# Mutating a minibinder against a Sulfobacillus SHSP domain-containing protein

The target was an SHSP domain-containing protein from Sulfobacillus.

Target sequence: MMFDELFRPLERVAYAPLTNIVKKEDQFEVVLAVPGYTEEQLSLAIENGVLEIKADAKEGQDTDMYLRREIRQLPFRYRVELPEGAQADQIAAELHNGLLTVTIPLQPKKVIPVKIQTVPITKSIEA

Starting binder: GYESEPIRVTIDGKTVILWAEYDEETDTVTFYLEGEPDKPEWFVFVLYRFDENDNFLETIVYLVRYENQ

Backbone model:
């Protein structure tokens, strides 16, 4: 292998989960690739405006002789600093087919028009 | 320490490069953007934290709205 430097940056973060992040109209979606993880191995917590995703995954021990191994279930910590307007109490997560999808709803920017009502004049009766 | 992975995003044929830097003395993160988006956009900044032995510890993601000046 004649380009060791090409592997260094990849190797240093090779254990970080691959992610997709997309902004939709009213929410962010964060998708982590977590192949081989179960719900019991994943934990999510929200504190002080930070979403934390942790894995305490154990790889199968060590009796396997891999000829090539790129898929790992190592422990990880993935933190998302929630943006302004994020509705933290409505964050939801779903694990499906090795993808952890986290939905982060944003408060809608909706101008609520002030209703102007003509109130009928009513005679006040004072006690 | 913290390290940012530069991310290249192509918007309407323009490339925007994003990274972040952490300053341990001030405990602050500075977000950098090379390129000029045509309008306000959401951007993702990713930082990777390592210990003193260069072991990877965590990923930290910031979701930041860029406002044109």
């Amino acid at each position: 292998m004649m380009f060791d430097e090409l592997f260094r940056p990849l190797e240093r973060v090779a254990y970080a989960p691959l992610t997709n992040i997309v902004k939709k109209e009213d929410q962010f979606e964060v998708v982590l690739a977590v192949p081989g993880y179960t719900e019991e191995q994943l934990s999510l917590a929200i504190e002080n405006g930070v979403l934390e995703i942790k894995a305490d995954a154990k790889e199968g021990q060590d009796t396997d002789m891999y000829l090539r191994r790129e898929i790992r279930q190592l422990p990880f910590r993935y933190r998302v600093e929630l943006p302004e307007g994020a509705q933290a109490d409505q964050i939801a997560a779903e694990l499906h087919n090795g993808l952890l999808t986290v939905t982060i709803p944003l408060q809608p920017k909706k101008v609520i028009p002030v209703k102007i009502q003509t109130v009928p004049i009513t005679k006040s009766i004072e006690a | 320490g913290y390290e940012s992975e530069p991310i290249r995003v192509t918007i309407d044929g323009k490339t925007v490069i994003l990274w972040a830097e952490y300053d341990e003395e001030t405990d602050t993160v500075t977000f950098y953007l090379e390129g000029e988006p045509d309008k306000p956009e959401w951007f993702v900044f990713v930082l990777y934290r390592f210990d003193e032995n260069d072991n990877f510890l965590e990923t930290i993601v910031y979701l930041v709205r860029y406002e044109n000046q």

All structures and binding outcomes here were predicted by computation, not measured.

Mutant 1. As a result of F56L/Y62H, predicted affinity decreased. The binder's loop residue Phe56 had rested on target Ala16, and leucine reached both Tyr15 and Ala16. In strand 6, His62 kept the tyrosine's contact with target Glu81 and added Lys123. However, the binder shifted, and its Leu63 lost target Ile21 and Val80. That loss of hydrophobic packing may have outweighed the gains, though neither mutation could be blamed alone. The starting design was kept.

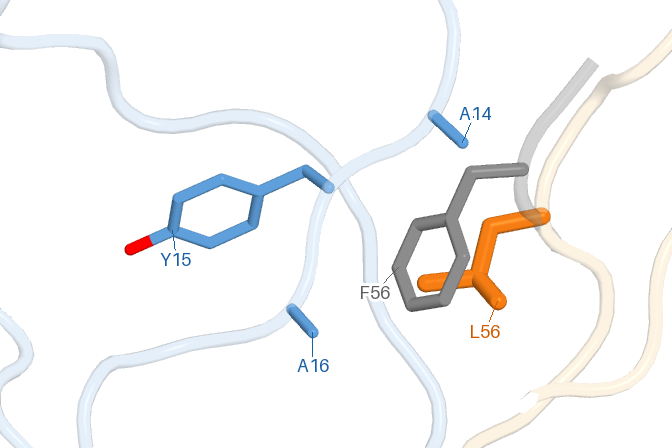
F56L with target Ala14, Tyr15 and Ala16, the old binder laid onto the new pose (old side chain gray, new one orange, target residues blue). Here and below, any dashes link polar atoms that lie close in one sampled model; the text follows the consensus of the predictions, so the two can differ.

Mutant 2. Computationally, the binder carrying V16Y bound more favorably than the starting design. Neither valine nor tyrosine at this strand 3 position made a steady target contact. The pose changed, and binder Glu58 gained packing against target Arg79, so the benefit was probably indirect. V16Y was carried forward.

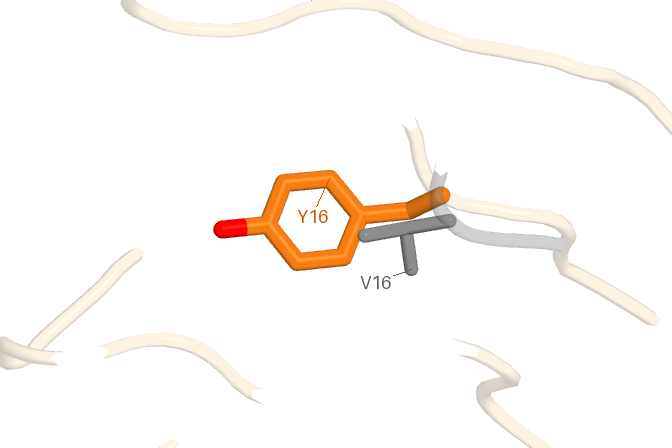
V16Y, with no target residue close enough to be drawn.

Mutant 3. With T10E in place, the modelled binder appeared to match the best design so far. Position 10, in strand 2, had no lasting contact with the target before or after, so the added negative charge apparently found no partner there. The mutation was not kept.

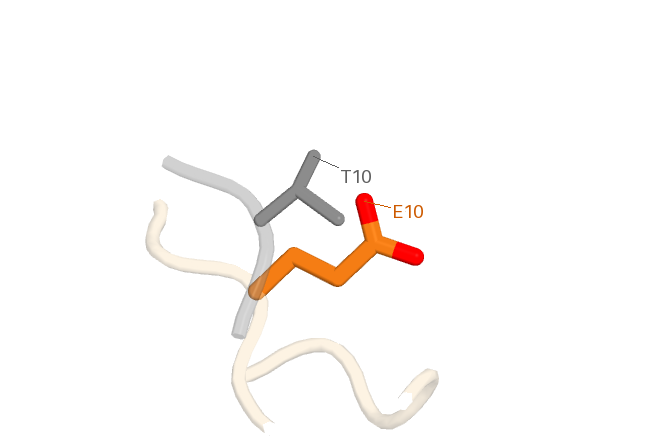
T10E, with no target residue near enough to show.

Mutant 4. Following V61K, the binder was predicted to bind the target far less tightly. Val61, in strand 6, had packed against target Tyr78 and Val80 while its backbone hydrogen-bonded to those of Arg79 and Glu81, as in a shared β-sheet. The mutant could not be placed reliably on the target. Burying a charged amine is costly, and lysine probably did not suit this hydrophobic site. Val61 stayed.

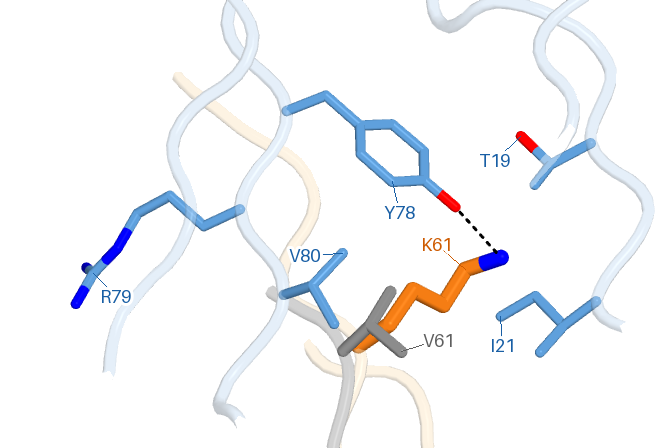
V61K with target Thr19, Ile21, Tyr78, Arg79 and Val80.

Mutant 5. Predicted affinity held after D54G. The binder's loop residue Asp54 had lain against target Arg12 and formed a salt bridge with it, whereas glycine only grazed it. The bridge therefore seemed dispensable, as is common for charge pairs that compete with water. The best design so far was unchanged.

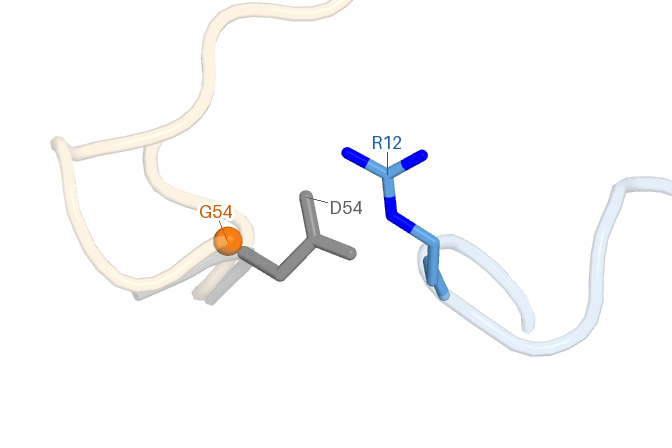
D54G with target Arg12.

Mutant 6. In the computation, the binder carrying D54E/L63Y bound far less favorably than the best design so far. Asp54 had paired with target Arg12, and Leu63, in strand 6, had sat among target Ile21, Phe28, Val80 and Pro83. No dependable pose emerged for the mutant. Since position 54 had tolerated glycine, the likelier cause was a bulky tyrosine and its polar hydroxyl in that hydrophobic patch, although L63Y was never tested alone. Both mutations were dropped.

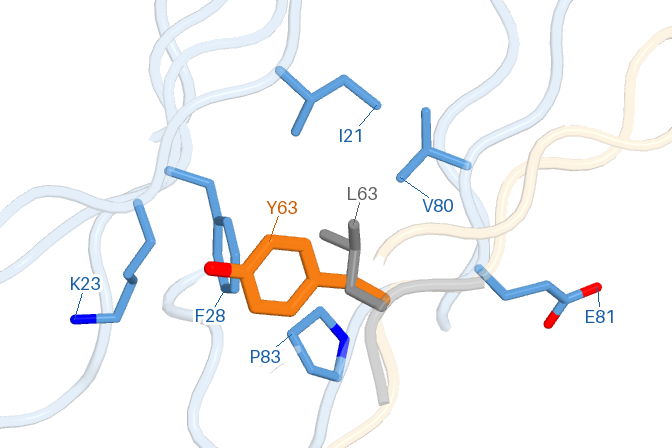
L63Y laid onto the earlier design's pose, with target Ile21, Lys23, Phe28, Val80, Glu81 and Pro83.

Mutant 7. With F56Y in place, the binder appeared to equal the best design so far in predicted binding. Phe56 had contacted target Val13 and Ala16. In a shifted pose, tyrosine met target Tyr15, Ala16 and Phe76 and hydrogen-bonded to the backbone of Arg77. Binder Tyr48 also gained target Ala16, while binder Glu58 lost both its packing against target Arg79 and its closeness to the like-charged Glu52. These changes may have cancelled out, and Phe56 was retained.

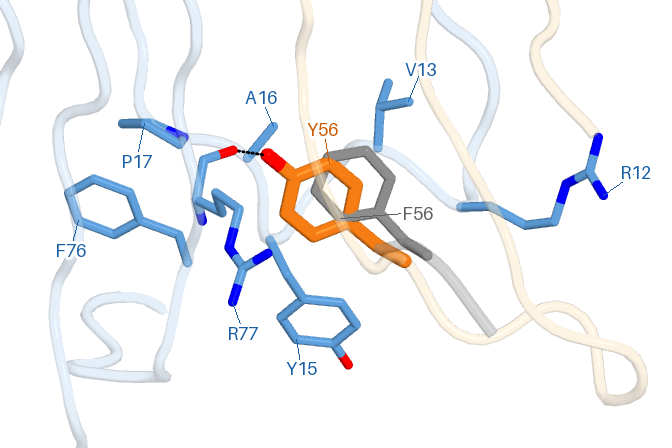
F56Y with target Arg12, Val13, Tyr15, Ala16, Pro17, Phe76 and Arg77.

Mutant 8. Following P6V/L57I, the binder was expected to bind the target more tightly. Pro6, in strand 2, had made no steady target contact. With the pose adjusted, Val6 packed against target Phe7 and paired with it backbone to backbone. Proline lacks an amide hydrogen, whereas valine has one and favors β-strands, which plausibly allowed the pairing. Position 57, in strand 6, only brushed target Arg77 with either side chain. Both mutations were carried forward.

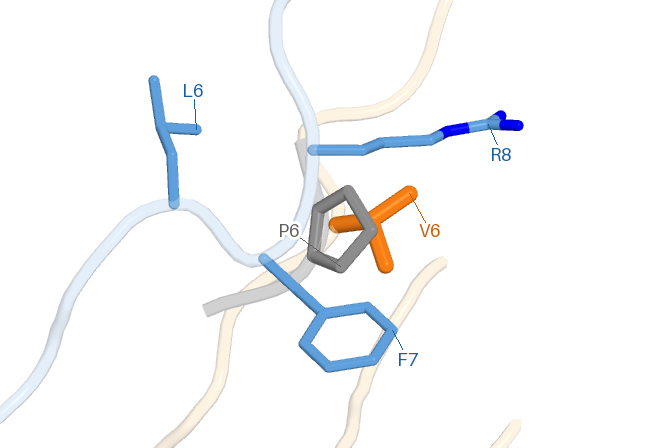
P6V with target Leu6, Phe7 and Arg8.

Mutant 9. As a result of the reversion V6P, computed affinity fell. Proline touched target Leu6 but gave up both the backbone hydrogen bonding and the packing with Phe7. Elsewhere, binder Glu5 gained target Leu10, and binder Phe56 lost target Tyr15. Because Ile57 remained, this mutant isolated position 6 and supported valine as the source of the preceding gain. Val6 was kept.

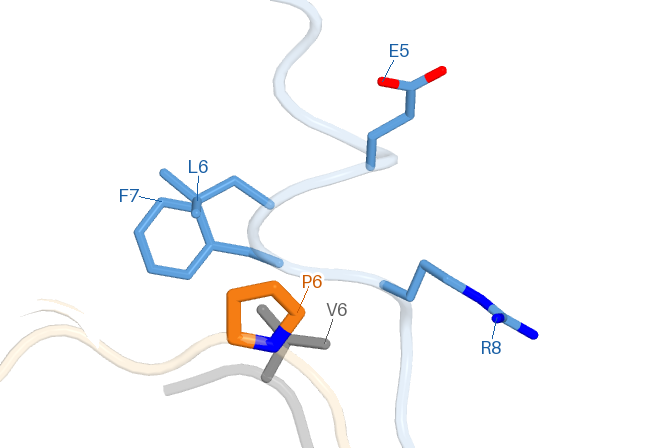
V6P with target Glu5, Leu6, Phe7 and Arg8.

Mutant 10. Computationally, the binder carrying F31E/L33Y compared very unfavorably with the best design so far. Both positions lay in strand 4, where Phe31 had packed against target Ile125 and Leu33 had no regular target partner. The mutant had no trustworthy pose. Replacing an aromatic ring with a charge may have spoiled that hydrophobic contact or the binder's own fold, but a contribution from Tyr33 could not be excluded. Neither mutation was kept.

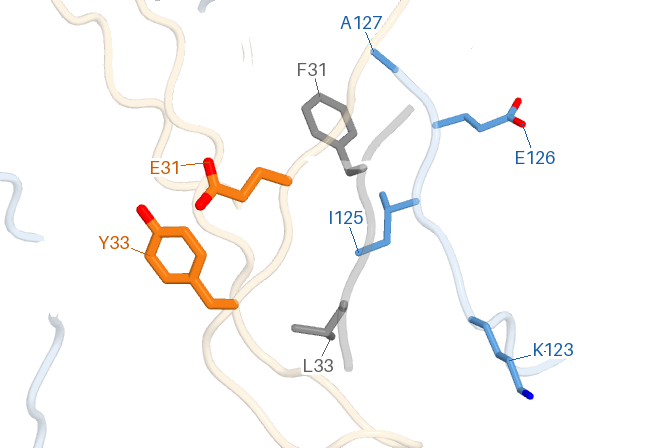
F31E/L33Y laid onto the earlier design's pose, with target Lys123, Ile125, Glu126 and Ala127.

Mutant 11. With G1N/F31D in place, the modelled binder appeared to fall far short of the best design so far. Its N-terminal Gly1 had only skimmed target Arg12, while Phe31 had lain against target Ile125. Again the complex could not be modelled with confidence. Two large losses sharing an acidic residue at position 31 suggested a need for a hydrophobic side chain there, though neither isolated it. The pair was discarded.

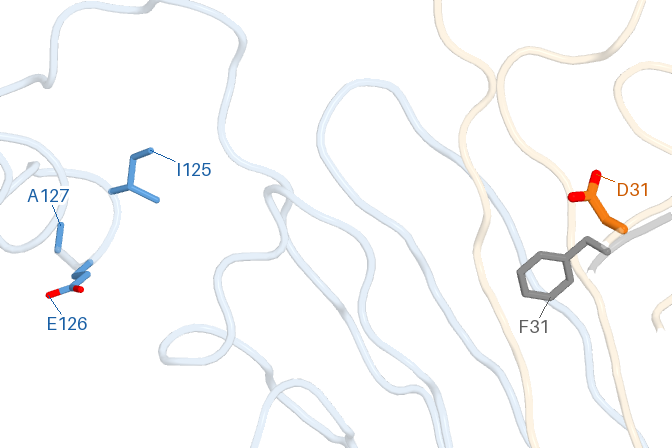
F31D with target Ile125, Glu126 and Ala127.

Mutant 12. Following V9T, the binder was predicted to bind about as tightly as the best design so far. Val9, in strand 2, had touched target Met2, but the similarly shaped, more polar threonine held no steady contact. The pose moved, and binder Arg8 lost its packing against target Phe7. Neither contact seemed essential, and Val9 stayed.

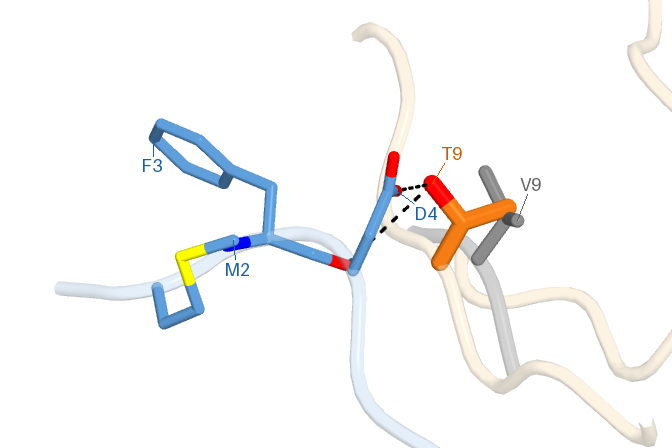
V9T with target Met2, Phe3 and Asp4.

Mutant 13. As a result of F56Y/Y62R, predicted affinity dropped sharply. Phe56 had contacted target Ala14 and Tyr15; tyrosine met Tyr15 and Ala16 and hydrogen-bonded to the Arg77 backbone. Arg62 replaced packing against target Glu81 with a salt bridge. As the binder shifted, its Ile60 gained target Glu81 and its Val64 gained target Val114 and Ile116, but its Val6 and Arg8 stopped packing against target Phe7. F56Y had been neutral in an earlier design, so Y62R or the combination was suspect, perhaps through the weakened hold on Phe7. Neither mutation was retained.

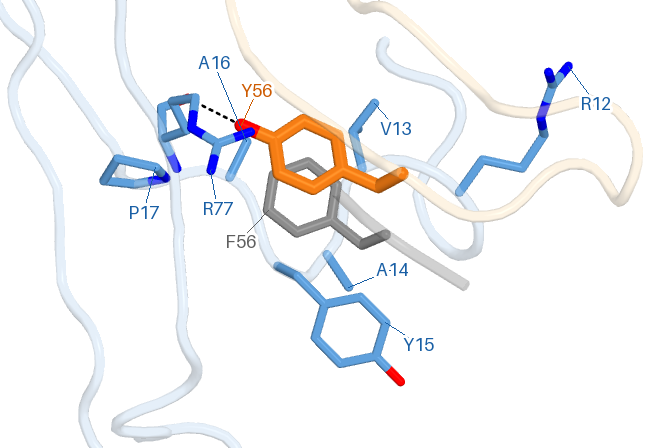
F56Y with target Arg12, Val13, Ala14, Tyr15, Ala16, Pro17 and Arg77.

Mutant 14. Computationally, the binder carrying L33V bound comparably to the best design so far. Neither side chain at this strand 4 position engaged the target steadily. In the altered pose, binder Val6 lost its backbone pairing and packing with target Phe7, and binder Phe50 lost target Val13. The contacts did not explain why binding held here when it fell with V6P. Leu33 was kept.

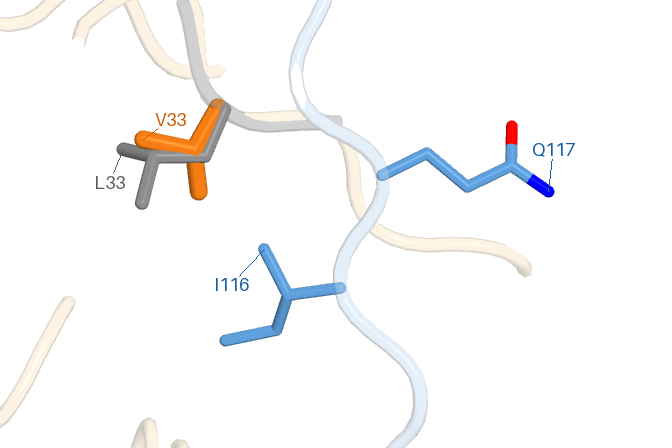
L33V with target Ile116 and Gln117, the old binder laid onto the new pose.

Mutant 15. With I17T in place, the binder appeared level with the best design so far in the predictions. Ile17, in strand 3, had leaned on target Phe7. The pose shifted, and the smaller, polar threonine made no consistent contact, suggesting that this packing contributed little by itself. The mutation was not carried forward.

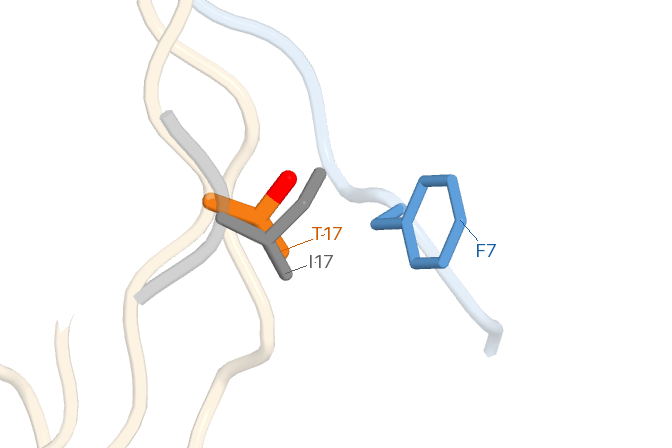
I17T with target Phe7.

Mutant 16. Following R8E/I60K, the binder was expected to bind less tightly. Arg8, in strand 2, had packed against target Glu5 and Phe7 and held Glu5 through both backbone pairing and a salt bridge. Glutamate kept none of this, plausibly because the two acids repelled. Binder Val6 also lost its pairing and packing with target Phe7 and moved onto Leu6. In strand 6, Ile60 had only grazed target Arg79 and Glu81, whereas lysine packed against Glu81 and formed a salt bridge. That gain apparently did not cover the losses, though the mutations were not tested separately. Both were dropped.

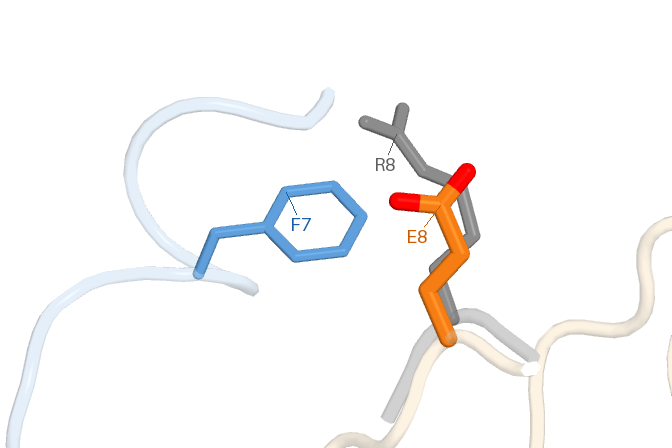
R8E with target Phe7, the old binder laid onto the new pose.

The best design overall was mutant 8, which carried P6V/V16Y/L57I. It was predicted to bind far better than the starting design, and its interface was modelled with confidence.

Final binder: GYESEVIRVTIDGKTYILWAEYDEETDTVTFYLEGEPDKPEWFVFVLYRFDENDNFIETIVYLVRYENQ

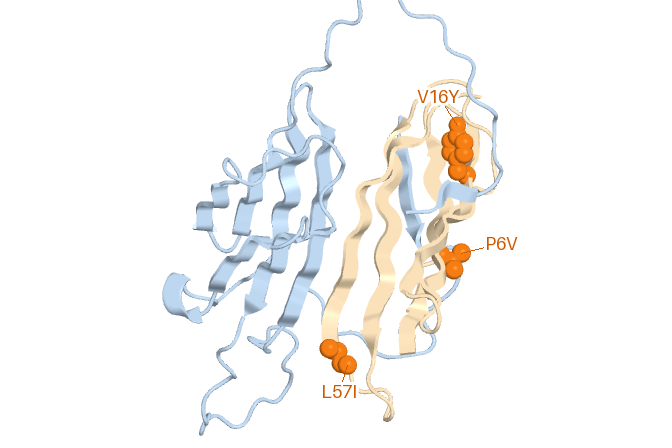
The whole final complex, with the target pale blue, the binder pale orange and the side chains changed by P6V/V16Y/L57I as orange spheres.

The predictions favored a binder that paired backbones with two stretches of the target. In strand 6, binder Thr59 and Val61 ran along target Arg77 to Glu81. Moderately sized hydrophobic side chains appeared to suit this site, with Val61 against target Tyr78 and Val80, and Leu63 in the patch around target Ile21 and Phe28, flanked by the binder's untested Trp42 and Val44. In strand 2, binder Val6, Arg8 and Thr10 paired with target Phe7, Glu5 and Phe3. Here the predictions favored a strand-forming residue such as valine at position 6 and, less certainly, a positive charge at position 8.

Elsewhere on the binder, they favored Tyr16, despite its lack of direct contact, and probably Phe31 and Tyr62, which were changed only in double mutants. Positions 9, 10, 17, 33, 54 and 56 each tolerated a substitution without gain. The changes to avoid were proline at 6 and lysine at 61 and, on the weaker evidence of double mutants, acids at 8 or 31 and tyrosine at 63. New salt bridges to target Glu81 brought no net predicted benefit in mutants that also loosened the hold on target Phe7.